# Nanobody edits at the surface of proteasome assembly chaperone 4

The target was proteasome assembly chaperone 4 from a teleost fish, a protein that helps build the proteasome core.

Target sequence: MESGGGQSEPISVHDFSEKLLEQVVHFHVMKLRGGFFLWVGSSPVLSNVAVSMNSKFDTMPLSTLVLGDSSDTTPISLAQRLTMKTEKQVFVSYNLPMPDSSLTLLVEKRIKKEMELYPDKF

Starting nanobody: QLQLVESGGGLVQPGGSLRLSCAASGFTSSDFVSAWVRQPHGKGLEYIATIFPLSGIKYYSDSVKGRFTISRDNAKNTLYLQMNSLKPEDTAMYYCARLTVSDNKLNAYKGQGTQVTVSS

Residues are numbered sequentially along each chain, not by an antibody scheme. The site on the target combined largely hydrophobic strands, bearing His26, His28, Met30, Phe37, Trp39, Val66 and Phe91, with loops that included the N-terminal segment and Ser42 to Leu46.

All structures and outcomes described here were computed, and remain plausible predictions untested by experiment.

## 1. L106F

Introducing L106F brought a decline in predicted binding. The binder's Leu106 had nestled against target Val13, His28 and Phe37, whereas the variant could not be placed reliably. The ring may have been too bulky for that space, and leucine was retained.

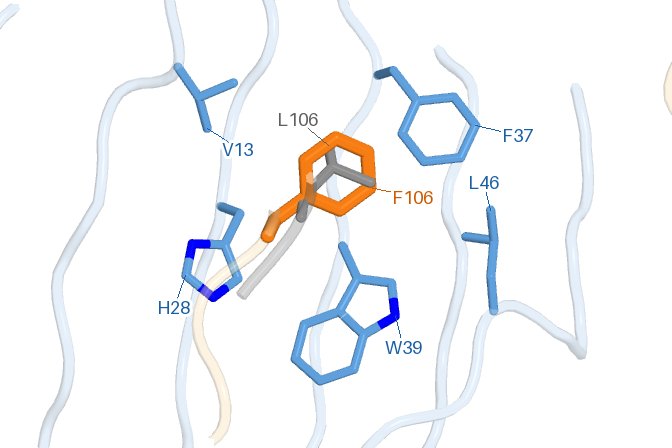
L106F is shown with the old side chain in gray, the new one in orange, and target Val13, His28, Phe37, Trp39 and Leu46 in blue. Here and below, any dashes link polar atoms that lie close in one sampled model; the text follows the consensus of the predictions, so the two can differ.

## 2. I57T and V101F

The pairing of I57T and V101F was likely a setback. Binder Ile57 had only grazed target Val66, while binder Val101 lay against target Trp39, Pro44, Val45 and Leu46. With no dependable structure for the variant, neither edit could be blamed individually, and the pair was dropped.

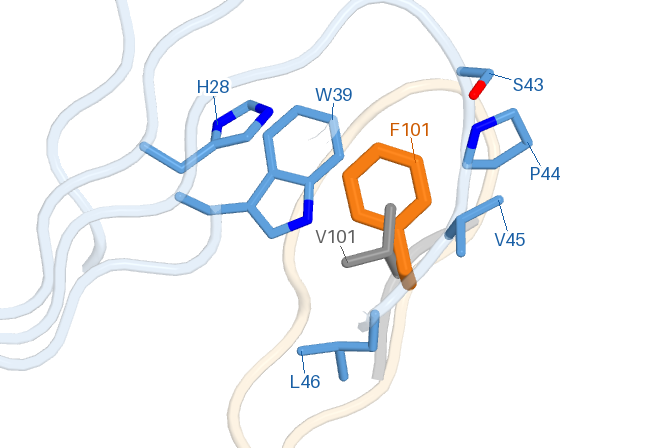
V101F is shown among target Trp39, Pro44, Val45 and Leu46.

## 3. A108W and Y109R

Were A108W and Y109R adopted, the target would be expected to be held more weakly. Binder Ala108 had rested on target Ile11, their backbones hydrogen bonded, and binder Tyr109 had skimmed target Ser8 to Ile11. The variant's placement was uncertain. Tryptophan may have crowded the backbone pairing, although its effect was not separated from that of arginine. Neither edit was kept.

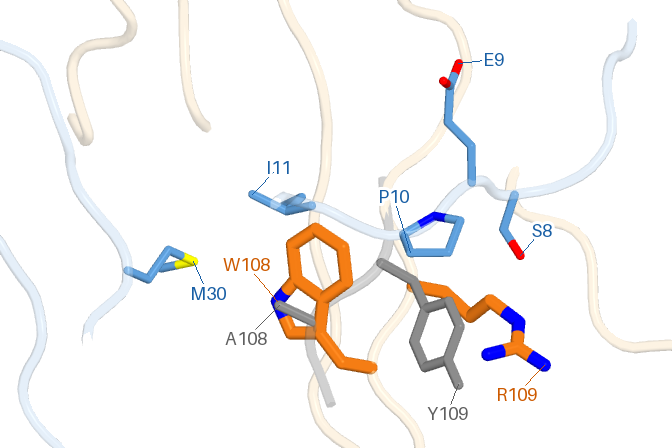
A108W and Y109R are overlaid on the earlier design's pose, beside target Ser8 to Ile11 and Met30.

## 4. I57Q and Y59I

Our calculations indicated that I57Q with Y59I disfavored complex formation. Binder Tyr59 had covered target Val51, Met53 and Phe91, while binder Ile57 made only marginal contact. Removing an aromatic ring from this hydrophobic patch was a possible cause, but the paired edits gave no trustworthy complex to inspect. Both were discarded.

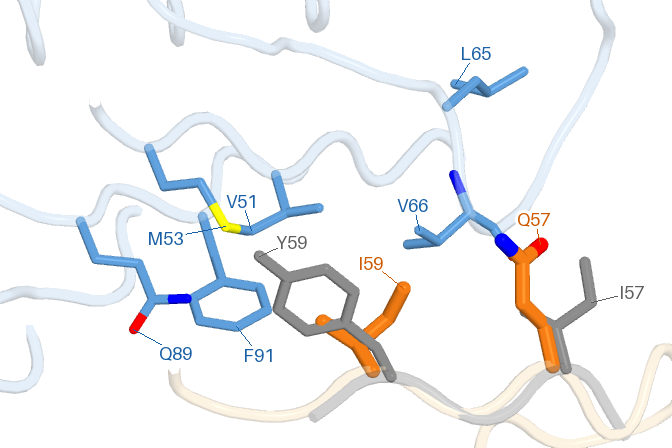
Y59I and I57Q are shown near target Val51, Met53, Val66 and Phe91.

## 5. P53E

As a result of P53E, predicted affinity fell. Binder Pro53 had no persistent contact with the target, and the variant adopted no convincing binding mode, so contacts did not explain the loss. The starting nanobody remained the best design so far.

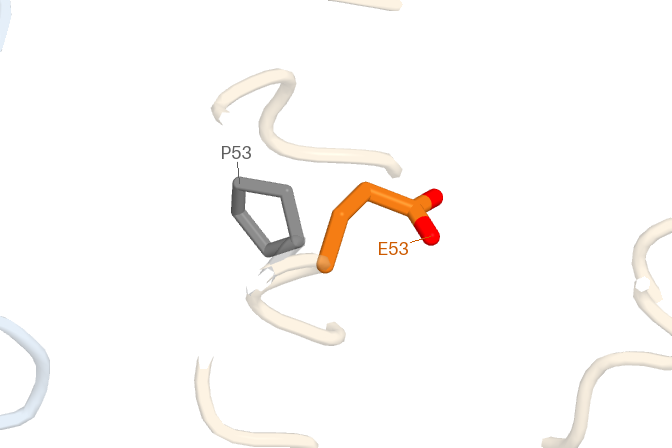
P53E is shown with no target residue close enough to be drawn.

## 6. T50N and N104I

Introducing T50N and N104I produced a large improvement in predicted binding. Binder position 50 did not steadily engage the target before or after. Binder Asn104 had touched target His26 and Ser43 and hydrogen bonded to the latter's backbone. Isoleucine gave up that bond but additionally reached target Trp39 and Ser42, while preserving its own backbone bond to target His28.

Elsewhere, binder Tyr59 gained packing with target Val66, and binder Gln112 with target Glu9. A nonpolar side chain beside the target's aromatic rings was a plausible source of the gain, although this step alone could not apportion credit. Both edits were carried forward.

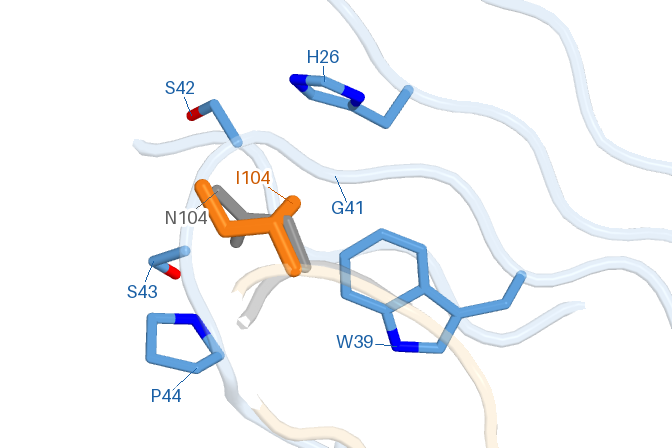
N104I is shown with target His26, Trp39, Ser42 and Ser43.

## 7. I104V

I104V was likely a major setback. Valine met the same target residues as isoleucine (His26, Trp39, Ser42 and Ser43) and kept the backbone bond to His28, so the contacts alone did not explain the result. Being one carbon smaller, it may have filled the space less completely. The binder kept Ile104.

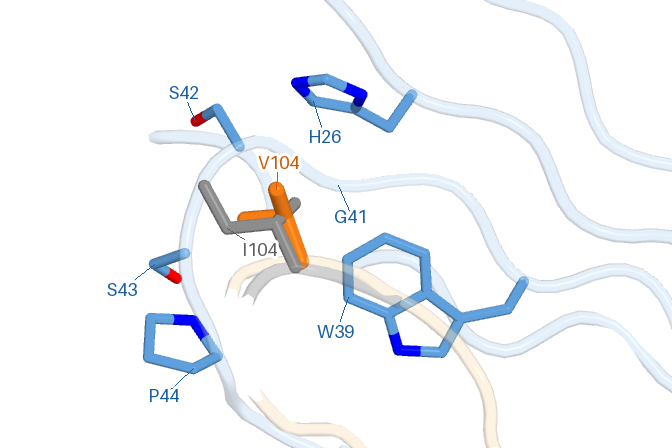
I104V is shown beside target His26, Trp39, Ser42 and Ser43.

## 8. I104Y

Had I104Y been adopted, the modelled hold on the target would have been far weaker. Isoleucine's fit against target His26 and Trp39 gave way to a poorly defined complex. This suggested that the site could not accommodate a long, rigid ring, and the edit was rejected.

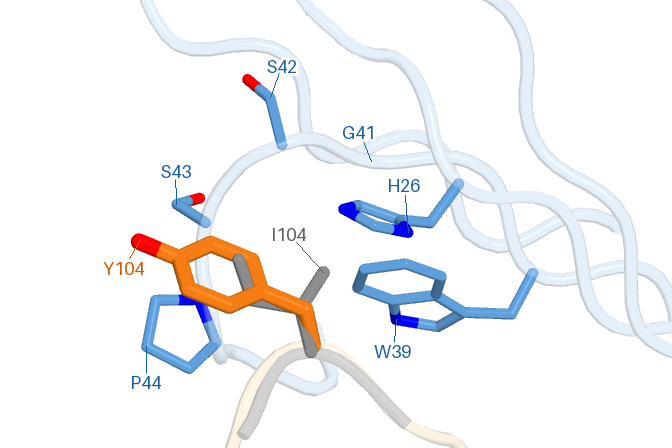
I104Y is shown with target His26, Trp39 and Gly41 to Pro44.

## 9. D31T and K105R

Our calculations indicated that D31T with K105R strongly disfavored complex formation. Binder Asp31 had hydrogen bonded to the backbone of target Leu46, which threonine merely brushed. Arginine at binder position 105 leaned on target His28 as lawsine had, but binder Leu106 lost its packing with target Val13, and binder Tyr109 with target Pro10. The missing hydrogen bond may have mattered, though neither edit was tested alone. Both were dropped.

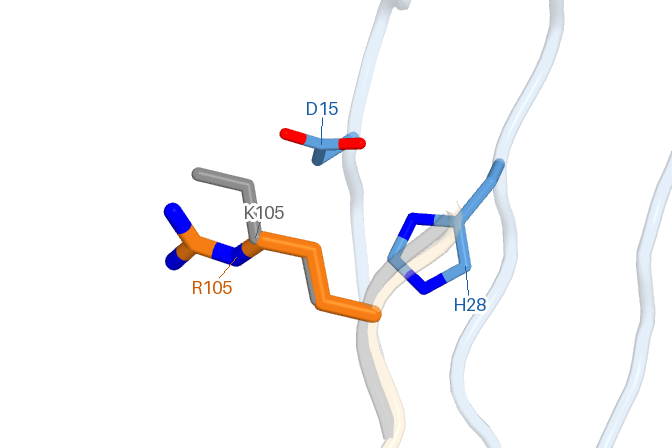
K105R is shown beside target Asp15 and His28.

## 10. I57V

As a result of I57V, predicted affinity was gained. Binder Ile57 had lightly touched target Val66 and Leu67, and the shorter valine grazed only Val66. Binder Tyr59 also lost its packing with target Phe91. These changes offered no clear reason for the benefit, but the variant became the best design so far.

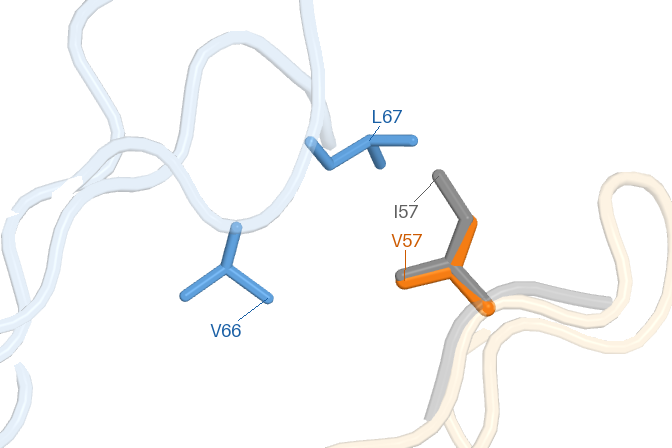
I57V is shown next to target Val66 and Leu67.

## 11. P53E

Introducing P53E into this newer background again lowered predicted binding. Neither residue made lasting contact with the target, and binder Tyr59 even recovered its packing with target Phe91. The repeated loss hinted at an indirect role for proline, perhaps in shaping its loop, and it stayed in place.

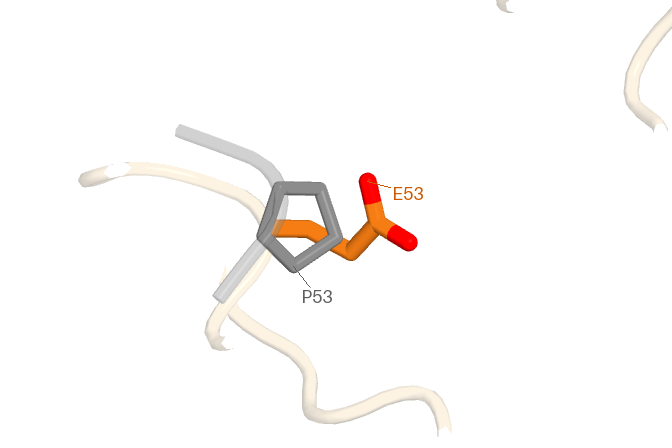
P53E is shown on the binder, without any target residue in drawing range.

## 12. I104N

The reversion I104N was likely a severe setback. Isoleucine had fitted against target His26 and Trp39, whereas asparagine left the complex unresolved. Because binder Asn50 was still present, this step isolated position 104 and supported N104I as a major contributor in step 6. Isoleucine was retained.

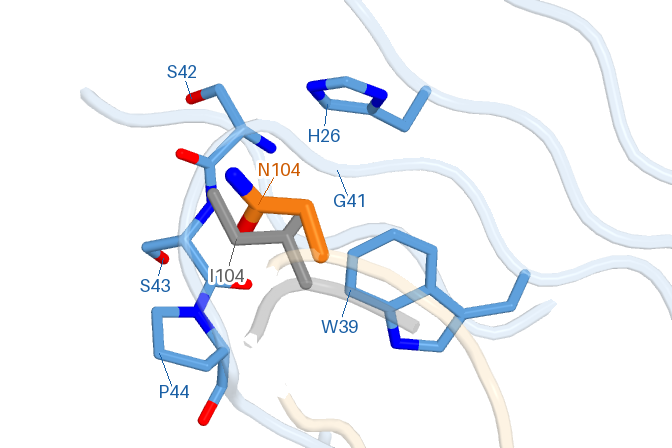
I104N is shown among target His26, Trp39, Ser42 and Ser43.

## 13. L99Y

Were L99Y adopted, the target would be held more weakly, according to the model. Binder Leu99 had sat against target Met30 and Phe37, but tyrosine contacted target Leu46 instead. Binder Tyr59 regained target Phe91, while binder Tyr109 lost target Pro10. The larger, more polar side chain apparently suited leucine's hydrophobic niche poorly, and it was not kept.

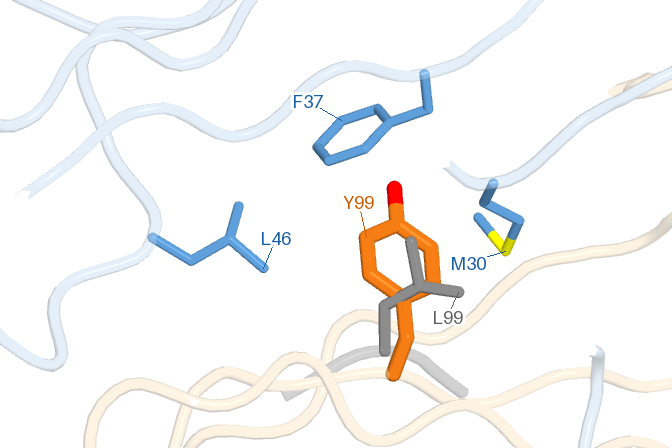
L99Y is shown with target Met30, Phe37 and Leu46.

## 14. L99F and L106V

Our calculations indicated that L99F with L106V greatly disfavored complex formation. The binder's leucines had shared target Phe37, with Leu99 also reaching target Met30 and Leu106 reaching target Val13 and His28. No reliable arrangement emerged for the variant. The result agreed with the preference for leucine in steps 1 and 13, without revealing which edit cost more. Both leucines stayed.

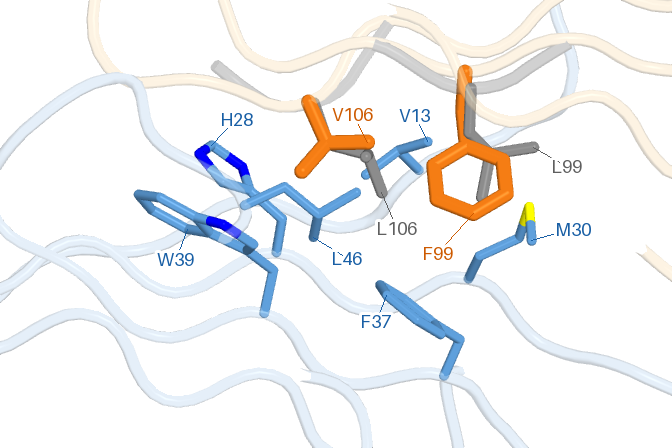
L106V and L99F are shown against target Val13, His28, Met30 and Phe37.

## 15. V101F

As a result of V101F, computed affinity rose. Phenylalanine kept valine's contacts with target Trp39, Pro44 and Val45, though not Leu46. Binder Leu45, Tyr59 and Ile104 gained packing with target Ile11, Phe91 and Pro44, respectively, while binder Leu106 lost target Val13 and binder Tyr109 lost target Pro10.

The ring may have offered a broader face to the target's tryptophan and proline. The loss in step 2 could then have reflected either the accompanying I57T or the earlier background, which lacked Ile104. V101F joined the best design so far.

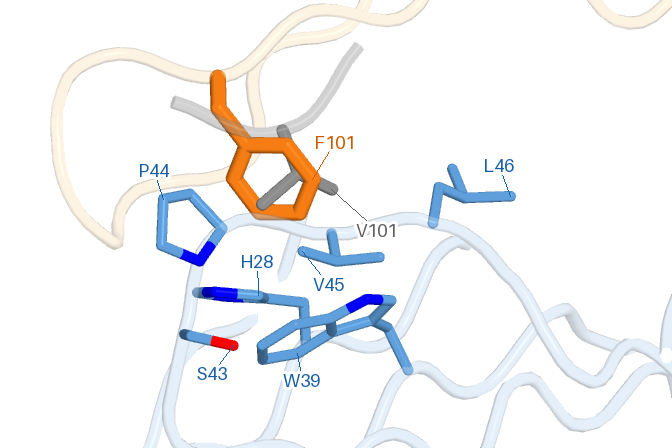
V101F is shown beside target Trp39 and Ser43 to Leu46.

## 16. F52N and S55G

Introducing F52N and S55G led to a decline in predicted binding. Binder Phe52 had spanned target Leu46, Val49, Val66 and Leu67, whereas asparagine scarcely reached Leu67, and glycine lost serine's faint contact with that residue. Binder Tyr59 parted from target Phe91, and binder Leu99 shifted from target Met30 to Phe37. Uncovering the hydrophobic patch seemed the likelier cause, although the edits were not separated. Neither was retained.

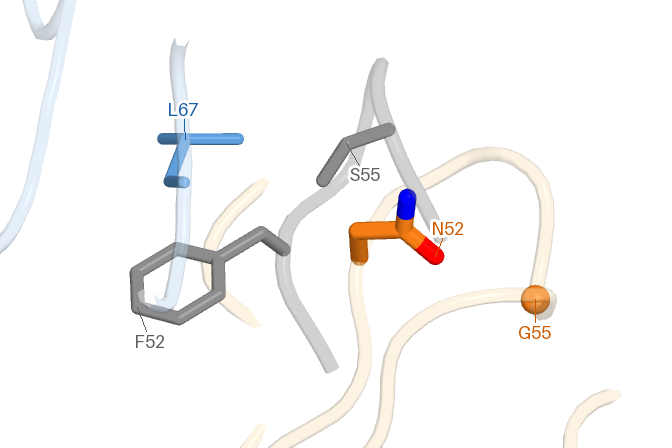
F52N and S55G are shown near target Leu67, with the old binder overlaid on the new pose.

## 17. I104L and K105G

Combining I104L and K105G was likely a large setback. Binder Ile104 had contacted target His26, Trp39 and Ser42 to Pro44, and binder Lys105 had formed a salt bridge with target Asp15. The variant could not be positioned with confidence. Altered branching, the lost charge or glycine's flexibility could each have contributed, and both edits were discarded.

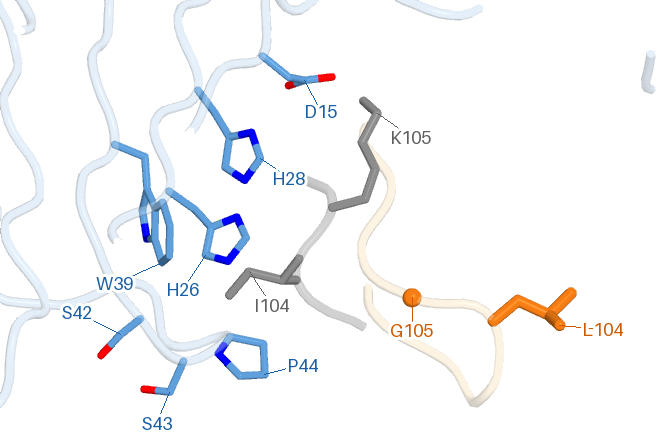
I104L and K105G are overlaid on the earlier design's pose, near target Asp15, His26, His28 and Trp39.

## 18. F52W and A108L

Had F52W and A108L been adopted, the predicted hold on the target would have been much weaker. Binder Phe52 had covered the patch around target Val49 and Val66, and binder Ala108 had paired with the backbone of target Ile11. Both edits added bulk at occupied sites, so crowding was plausible, but no credible complex was available to confirm it. Neither was kept.

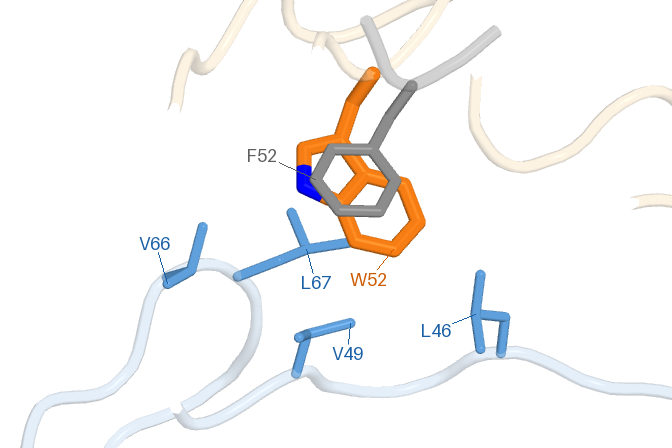
F52W is shown with target Leu46, Val49, Val66 and Leu67.

## The resulting design and the target's preferences

The best design overall carried T50N, I57V, V101F and N104I. It was predicted to be far better than the starting nanobody, and its interface was modelled with confidence.

Final sequence: QLQLVESGGGLVQPGGSLRLSCAASGFTSSDFVSAWVRQPHGKGLEYIANIFPLSGVKYYSDSVKGRFTISRDNAKNTLYLQMNSLKPEDTAMYYCARLTFSDIKLNAYKGQGTQVTVSS

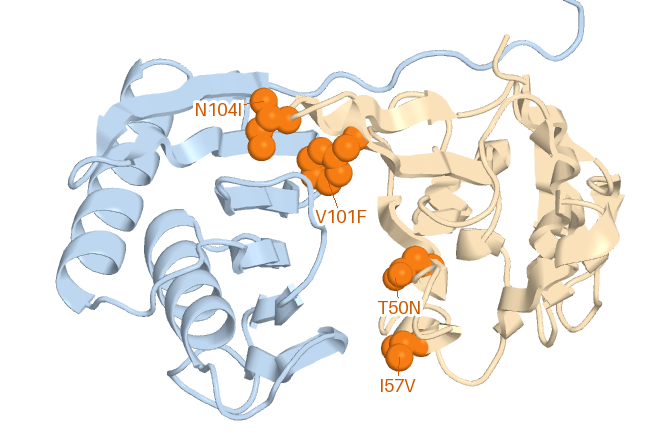
The whole final complex is shown with the target in pale blue, the binder in pale orange and side chains that differ from the start as orange spheres.

The predictions favored closely fitted hydrophobic side chains around target Trp39. Isoleucine at binder position 104 was the clearest preference, since valine, tyrosine and asparagine each fared far worse. With it in place, phenylalanine was preferred to valine at binder position 101, and valine to isoleucine at the peripheral position 57. No separate benefit of Asn50 was established.

The favored binder also kept Leu99 and Leu106 against the target's strands, and the aromatic Phe52 and Tyr59 over the neighboring hydrophobic surface. Its Ala108 and Lys110 paired with the backbone of target Ile11 and Glu9, while its Glu46, Lys105 and Lys110 formed salt bridges with target Arg33, Asp15 and Glu9, respectively.

The predictions argued against aromatic rings at binder positions 99 and 106, and against glutamate in place of Pro53. On the weaker evidence of paired edits, they also discouraged enlarging the binder's Ala108 or replacing its Asp31, Phe52, Tyr59 or Lys105. Overall, they favored matching side-chain shape to each site over simply adding hydrophobic bulk.